A binder for this site on the archaeal ribonuclease VapC faces a mixed surface. Leucine and aromatic side chains on its helices lie among lysines, a glutamate and a loop bearing an arginine, so a nanobody must cover greasy patches without stranding charges that would otherwise be bathed in water.

The target sequence: MAIFIDTGLFLALYNAEDAHHQRSKELFKDALTGSLGRIYTSDYVIDEAITIIMVRTKQHNLAAELGKYLIESPRITKLTVDGDVFTEAWRIFQSLNDKFLSFTDCTSLALLEKHRLNQIMSFDHGFDGLTKRIA

The starting nanobody: QVQLVESGGGLVQAGGSLRLSCAASGYTSSNYDMGWFRQAPGKEREGVAAMEDGIEIALYADSVKGRFTISRDKGKNTVYLQMDSLKPEDTATYYCAALDGHFFAPSPDQWGQGTQVTVSS

Modelled complex:
Amino acid sequence: MAIFIDTGLFLALYNAEDAHHQRSKELFKDALTGSLGRIYTSDYVIDEAITIIMVRTKQHNLAAELGKYLIESPRITKLTVDGDVFTEAWRIFQSLNDKFLSFTDCTSLALLEKHRLNQIMSFDHGFDGLTKRIA
Amino acid sequence: QVQLVESGGGLVQAGGSLRLSCAASGYTSSNYDMGWFRQAPGKEREGVAAMEDGIEIALYADSVKGRFTISRDKGKNTVYLQMDSLKPEDTATYYCAALDGHFFAPSPDQWGQGTQVTVSS
Repeated sequence: MAIFIDTGLFLALYNAEDAHHQRSKELFKDALTGSLGRIYTSDYVIDEAITIIMVRTKQHNLAAELGKYLIESPRITKLTVDGDVFTEAWRIFQSLNDKFLSFTDCTSLALLEKHRLNQIMSFDHGFDGLTKRIA
Repeated sequence: QVQLVESGGGLVQAGGSLRLSCAASGYTSSNYDMGWFRQAPGKEREGVAAMEDGIEIALYADSVKGRFTISRDKGKNTVYLQMDSLKPEDTATYYCAALDGHFFAPSPDQWGQGTQVTVSS
């Protein structure tokens, strides 16, 4: 059993003004208890999370704190978007022409397939019908 | 190497309160999580409370939920356990530990010496 965590979850955790802040805390608490199995994310998600929180909040210290947590946490396994994942993500992106999933989201779908993960923790409804979404 | 020192234990009557402290020294990472464990005589050591470093999320064993509160002094590498509504069943040696995995997983990397809490009926 395992859970992959999407960018929006981490953004909501680190911005008290985010509409999903309280829900994100509840969801991440569930993950930390081990009830959802091992916690995964990716280098592309980390990149996106740091960048977006920097842009949205304009607080470099907050972006650095988020980055430090995601990079250094021993409870979060950080998957790498390597060449075969990148190629598969590009194929997925091209095939989903009627969805508003980002390229990072497509790399997440490729990682889910590669690592046999079957659920994502995300506030993005674009994952509905593609994988099990916990929100 | 990290050194952990617990304090604040003692003898208290049922219904009373105690506050435990754990000071860490030699710790160089701000992302090092801290937790409280306890062991009663003849029983296995069990997880009591833990706090995720970098995010203010606290986890509690069911037996202490609503009565105990873990907190952290972000500037001092100190974690606290506020214990209210104490019961005789809470009598144990309480240990602070550095967490290296699942919050209530056995065998954290490092333990303090422990502090005795005794709750009289």

All structures and binding changes here are computed predictions, and none is measured. Residues are numbered sequentially along each chain, not by an antibody scheme.

At the start, the binder's CDR2 loop lays Ile55, Ile57 and Leu59 across the target's Tyr14, Phe28, Leu32, Tyr69 and nearby lysines, while the binder's Asp33 and Glu52 form salt bridges with the target's Arg75. Each round makes swaps in the best design so far and is compared with it.

Round 1 swaps aspartate 53 to asparagine and isoleucine 57 to valine, for a predicted loss of affinity. The model cannot place the variant reliably. Asp53 has no lasting contact, whereas Ile57 lies against the target's Lys25, Phe28, Lys29 and Leu32, so shortening it may be the costlier swap.

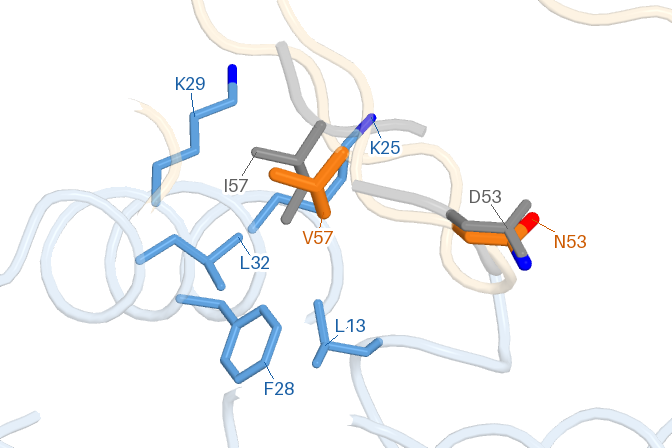
Isoleucine 57 to valine and aspartate 53 to asparagine, with old side chains gray, new ones orange, and target residues including Phe28 and Leu32 blue. These views use one predicted model apiece and draw its polar contacts as dashes; the text counts only contacts that most of the models share.

In round 2, the verdict on glycine 54 to valine and leucine 59 to valine is reduced predicted binding. Again no dependable pose emerges. Gly54 makes a backbone hydrogen bond to the target's Tyr14, and Leu59 covers its Lys29 and Leu32. Valine might crowd the first spot or fall short of the second.

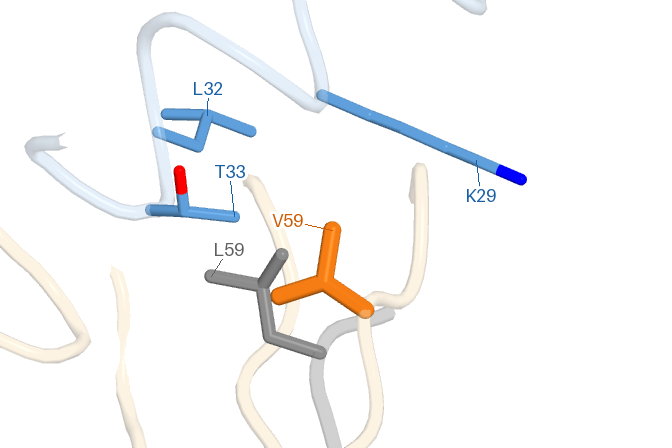
Leucine 59 to valine, beside the target's Lys29, Leu32 and Thr33.

Round 3's variant, isoleucine 55 to lysine and glycine 101 to phenylalanine, is expected to bind worse. Its placement is uncertain. Ile55 nestles among the target's Tyr14, Phe28 and Tyr69, a plausibly poor home for a charge, and Gly101, which grazes the target's Arg75, may lack room for a ring.

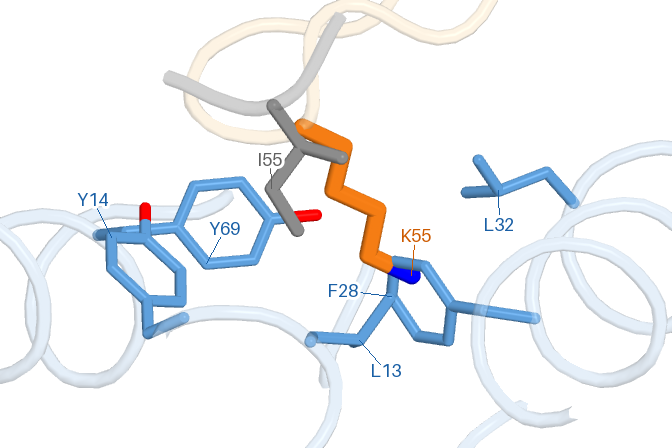
Isoleucine 55 to lysine, overlaid on the earlier design's pose, near the target's Tyr14, Phe28 and Tyr69.

In round 4, serine 29 to proline and glycine 54 to glutamate make modelled binding weaker. The binder again finds no settled position. Its Ser29 has no regular partner, so suspicion falls on Gly54, whose close approach to the target's Tyr14 may leave no space for a side chain.

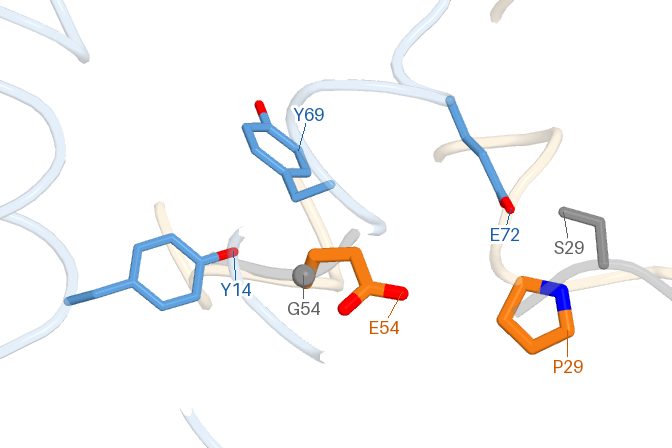
Glycine 54 to glutamate and serine 29 to proline, with the target's Tyr14, Tyr69 and Glu72.

With asparagine 31 to threonine, aspartate 100 to serine and phenylalanine 103 to tyrosine in round 5, predicted binding holds steady. Position 31 leaves the target's Tyr69, position 100 stays peripheral, and Tyr103 leans on the target's Arg75. Loss and gain may cancel. The starting design stays.

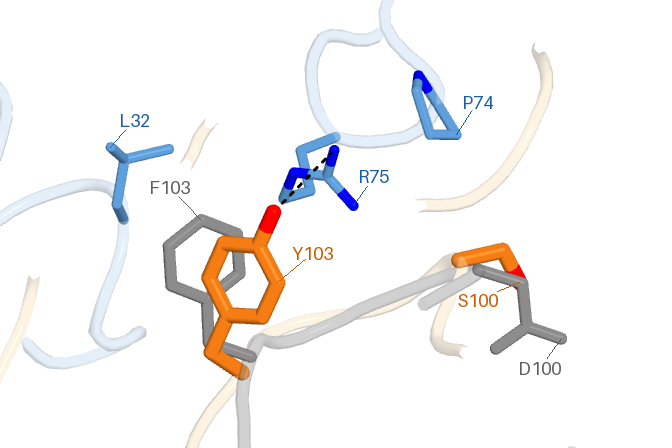
Phenylalanine 103 to tyrosine and aspartate 100 to serine, near the target's Leu32, Pro74 and Arg75.

Round 6 brings glutamate 56 to glycine and proline 108 to threonine, and computed affinity increases. Neither new residue holds a target contact. Elsewhere, the binder's Asn31, Tyr32 and Glu52 settle against the target's Lys68, Pro74 and Phe28, while Glu52 and Gly54 lose polar bonds. The contacts do not clearly explain the gain. Both swaps are kept.

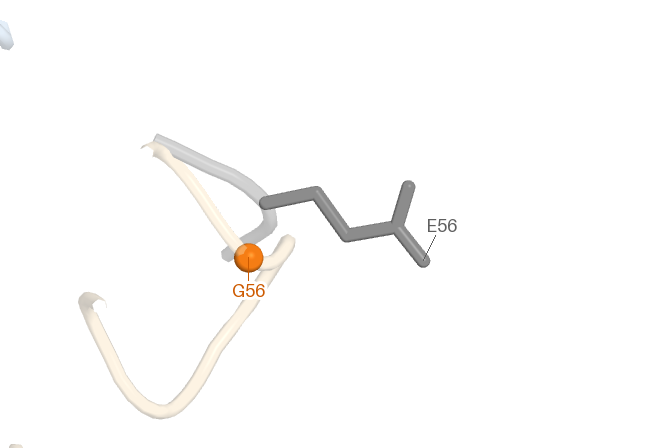
Glutamate 56 to glycine, with no target residue near enough to draw.

Round 7, aspartate 33 to alanine and isoleucine 55 to valine, gives a predicted affinity gain. Position 33 gives up its salt bridge to the target's Arg75, but the binder's Glu52 recovers its own, along with its hydrogen bond to the target's Tyr69. Position 55 shifts from the target's Leu13 and Tyr14 to Phe28 and Tyr69. One well-placed acid may be enough for this arginine. Both swaps carry forward.

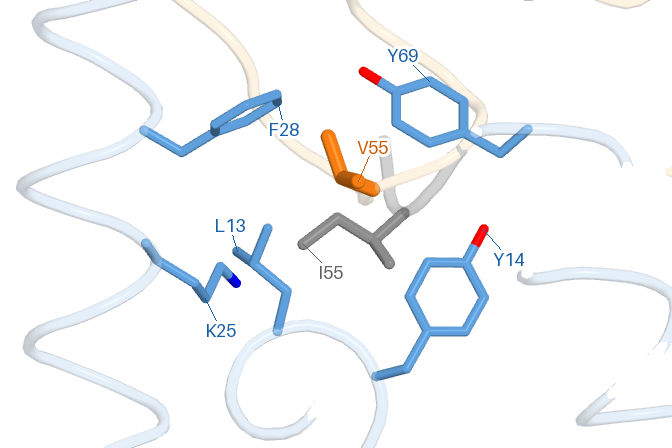
Isoleucine 55 to valine, among the target's Leu13, Tyr14, Phe28 and Tyr69.

In round 8, the verdict on asparagine 31 to lysine, leucine 59 to isoleucine, glycine 101 to threonine and phenylalanine 103 to isoleucine is unchanged predicted binding. Position 31 loses its hydrogen bond to the target's Glu72, and Thr101 only skims the surface. Both isoleucines rest on the target's Leu32, which seems to accept different greasy partners. None is kept.

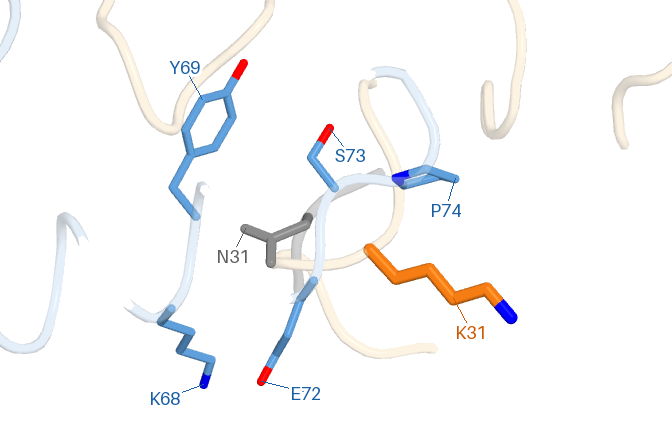
Asparagine 31 to lysine, near the target's Lys68, Tyr69 and Glu72.

Round 9's variant, tyrosine 32 to phenylalanine, histidine 102 to glutamine and phenylalanine 103 to leucine, is expected to bind better. Tyr32 hardly meets the target, but Phe32 lies across its Lys68, Tyr69, Glu72 and Ser73, perhaps because a ring without a hydroxyl is easier to bury. Gln102 drops the histidine's contacts around the target's Thr33, while Leu103 spans its Leu32 and Arg75. All three stay and share the credit.

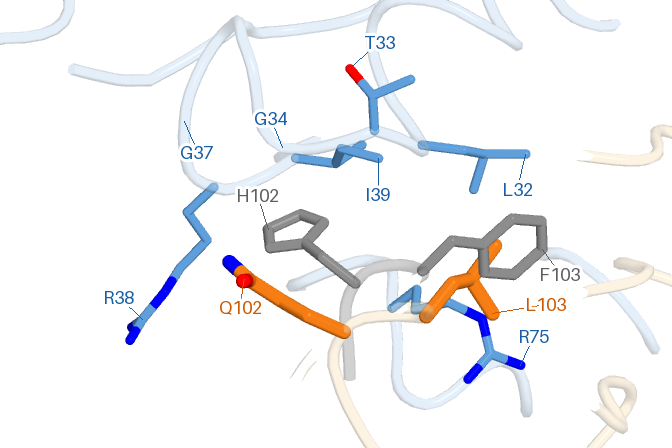
Histidine 102 to glutamine and phenylalanine 103 to leucine, near the target's Leu32, Thr33 and Arg75.

In round 10, phenylalanine 32 to tryptophan and glycine 101 to aspartate make modelled binding weaker. Trp32 holds none of the phenylalanine's contacts, suggesting it is too large. Asp101 trades a backbone hydrogen bond to the target's Arg75 for a salt bridge with its Arg38, which does not rescue the pair.

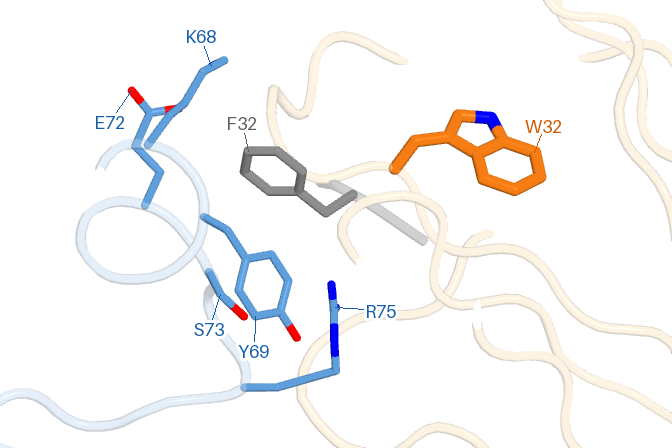
Phenylalanine 32 to tryptophan, near the target's Lys68, Tyr69, Glu72 and Ser73.

With aspartate 53 to phenylalanine and leucine 99 to proline in round 11, predicted binding improves. Position 53 still has no steady partner, and Pro99 retains the backbone hydrogen bond to the target's Arg75. The binder's Phe32 now reaches the target's Pro74, and its Glu52 bonds to the target's Ser73. Proline may stiffen CDR3 in a useful shape. Both swaps are adopted.

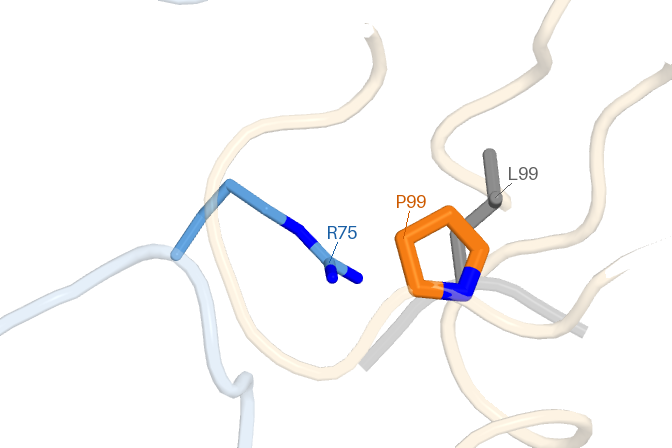
Leucine 99 to proline, beside the target's Arg75.

Round 12 brings alanine 33 to glutamate, glycine 54 to tyrosine, leucine 59 to serine and leucine 103 to glutamine, and computed affinity decreases sharply. No credible pose remains. The swaps put an acid back near the target's Arg75, add bulk by its Tyr14 and turn two partners of its Leu32 polar. Any could contribute.

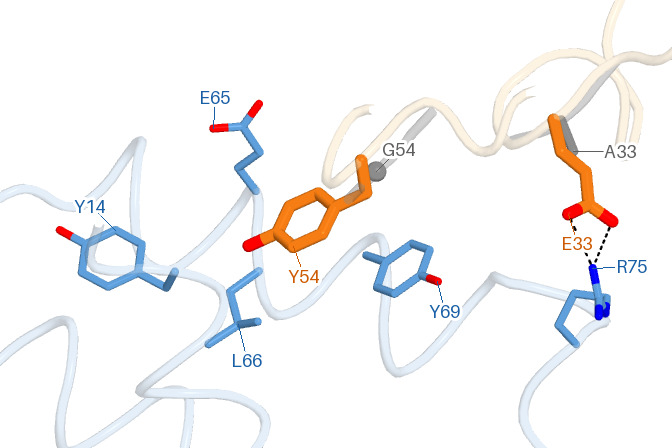
Glycine 54 to tyrosine and alanine 33 to glutamate, with the target's Tyr14, Tyr69 and Arg75.

Round 13, phenylalanine 32 to valine and leucine 103 to tyrosine, gives a large predicted loss. Val32 still meets the target's Lys68 and Ser73 but misses Glu72 and Pro74, while Tyr103 leaves the target's Arg75 and only brushes Leu32. Since tyrosine 103 appeared in an earlier neutral variant, the missing ring at 32 is the likelier cause.

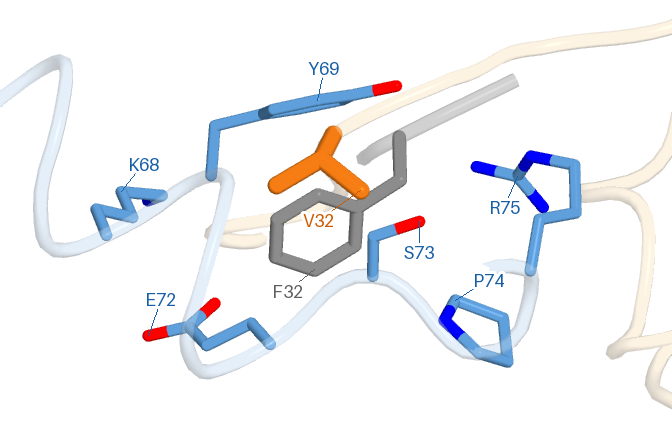
Phenylalanine 32 to valine, near the target's Lys68, Glu72, Ser73 and Pro74.

In round 14, the verdict on leucine 59 to proline, proline 99 to leucine, aspartate 100 to glutamate and glycine 101 to arginine is reduced predicted binding. Pro59 loses the target's Leu32. Leu99 and Glu100 make backbone bonds to the target's Arg75, but Arg101 loses that bond and brings a like charge nearby. The binder's Phe32 also sheds much of its packing, which may add to the cost.

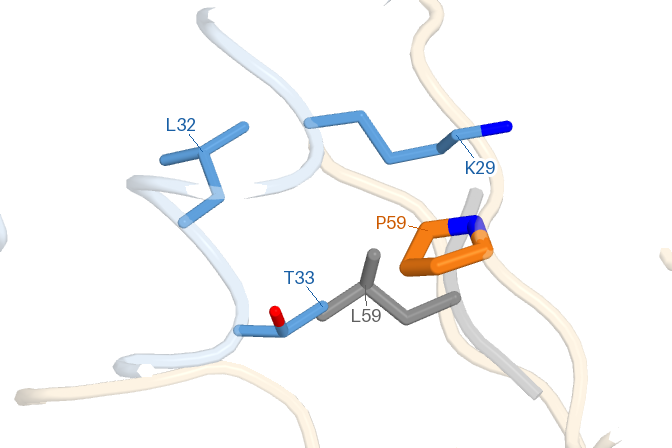
Leucine 59 to proline, beside the target's Lys29, Leu32 and Thr33.

Round 15's variant, alanine 58 to serine, proline 106 to threonine and serine 107 to aspartate, is expected to bind about equally. Position 58 just grazes the target's Lys29 either way, and the others stay off the interface, which fits the result. The best design so far stands.

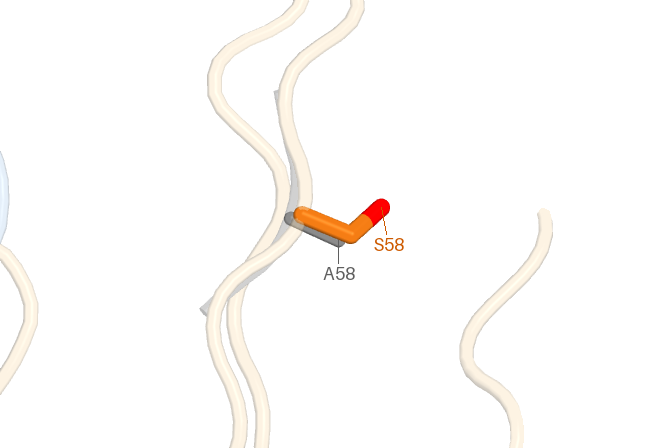
Alanine 58 to serine, with no target residue close enough to show.

In round 16, glycine 101 to tyrosine and glutamine 102 to glutamate make modelled binding weaker. Tyr101 lies against the target's Arg38 instead of bonding to Arg75, and Glu102 gains no salt bridge. The binder's Leu103 also slips off that Arg75, suggesting that bulk at 101 displaces the loop.

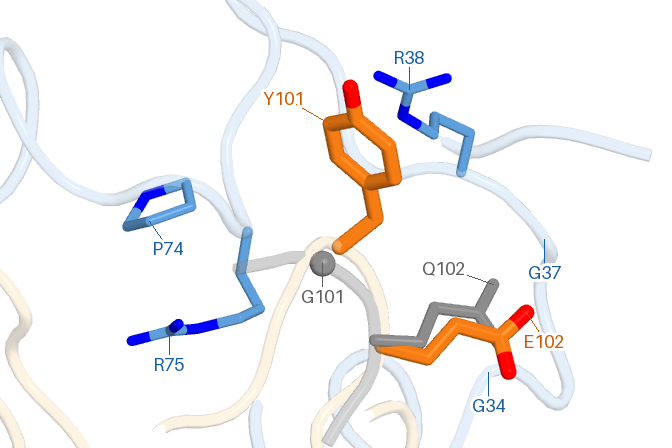
Glycine 101 to tyrosine and glutamine 102 to glutamate, near the target's Arg38 and Arg75.

With asparagine 31 to isoleucine, glycine 56 to glutamate, alanine 58 to serine and proline 106 to threonine in round 17, predicted binding improves. None makes a firm contact, so the effect is presumably indirect: the binder's Phe32 gains a backbone hydrogen bond to the target's Arg75, and its Val55 adds the target's Tyr14. All are kept, restoring the original Glu56.

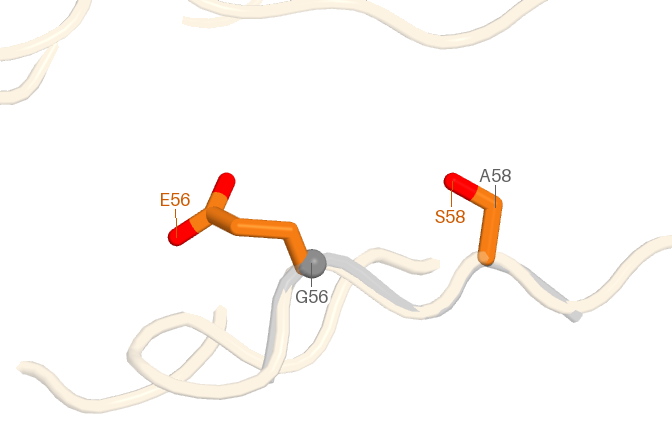
Alanine 58 to serine and glycine 56 to glutamate, with no target residue within drawing range.

Round 18 brings phenylalanine 32 to arginine and valine 55 to leucine, and computed affinity decreases steeply. Arg32 forms a salt bridge with the target's Glu72 but sits near its positive Lys68 and abandons Tyr69 and Ser73. Leu55 keeps valine's partners, though neighboring CDR2 contacts are lost. Charge pairing appears a poor substitute for the ring.

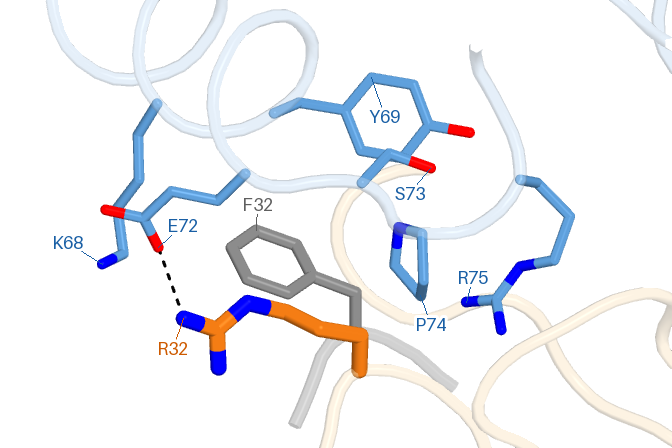
Phenylalanine 32 to arginine, near the target's Lys68, Tyr69 and Glu72.

The best design overall comes from round 17, with a confidently modelled interface and far better predicted binding than the start: QVQLVESGGGLVQAGGSLRLSCAASGYTSSIFAMGWFRQAPGKEREGVAAMEFGVEISLYADSVKGRFTISRDKGKNTVYLQMDSLKPEDTATYYCAAPDGQLFATSTDQWGQGTQVTVSS

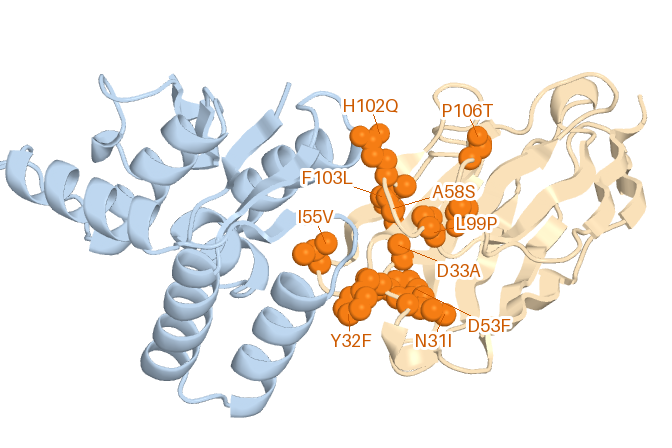
The whole final complex, target pale blue and binder pale orange, with side chains that differ from the start as orange spheres.

For this target, the predictions favor phenylalanine at binder position 32, covering the target's Lys68, Tyr69 and Glu72 to Pro74. They favor compact greasy side chains at binder positions 55, 57, 59 and 103, with Val55 against the target's aromatic rings and Ile57, Leu59 and Leu103 around its Leu32. The target's Arg75 is best met by the binder's Glu52 and by backbone hydrogen bonds from Phe32, Pro99 and Gly101, with a small alanine at 33.

Because swaps always came in groups, the cautions are inferences. The predictions argue against a side chain at binder position 54, bulk or charge at 101, a larger, smaller or charged replacement for Phe32, and shorter or polar residues at 57 and 59. A new salt bridge seems not to repay lost packing here.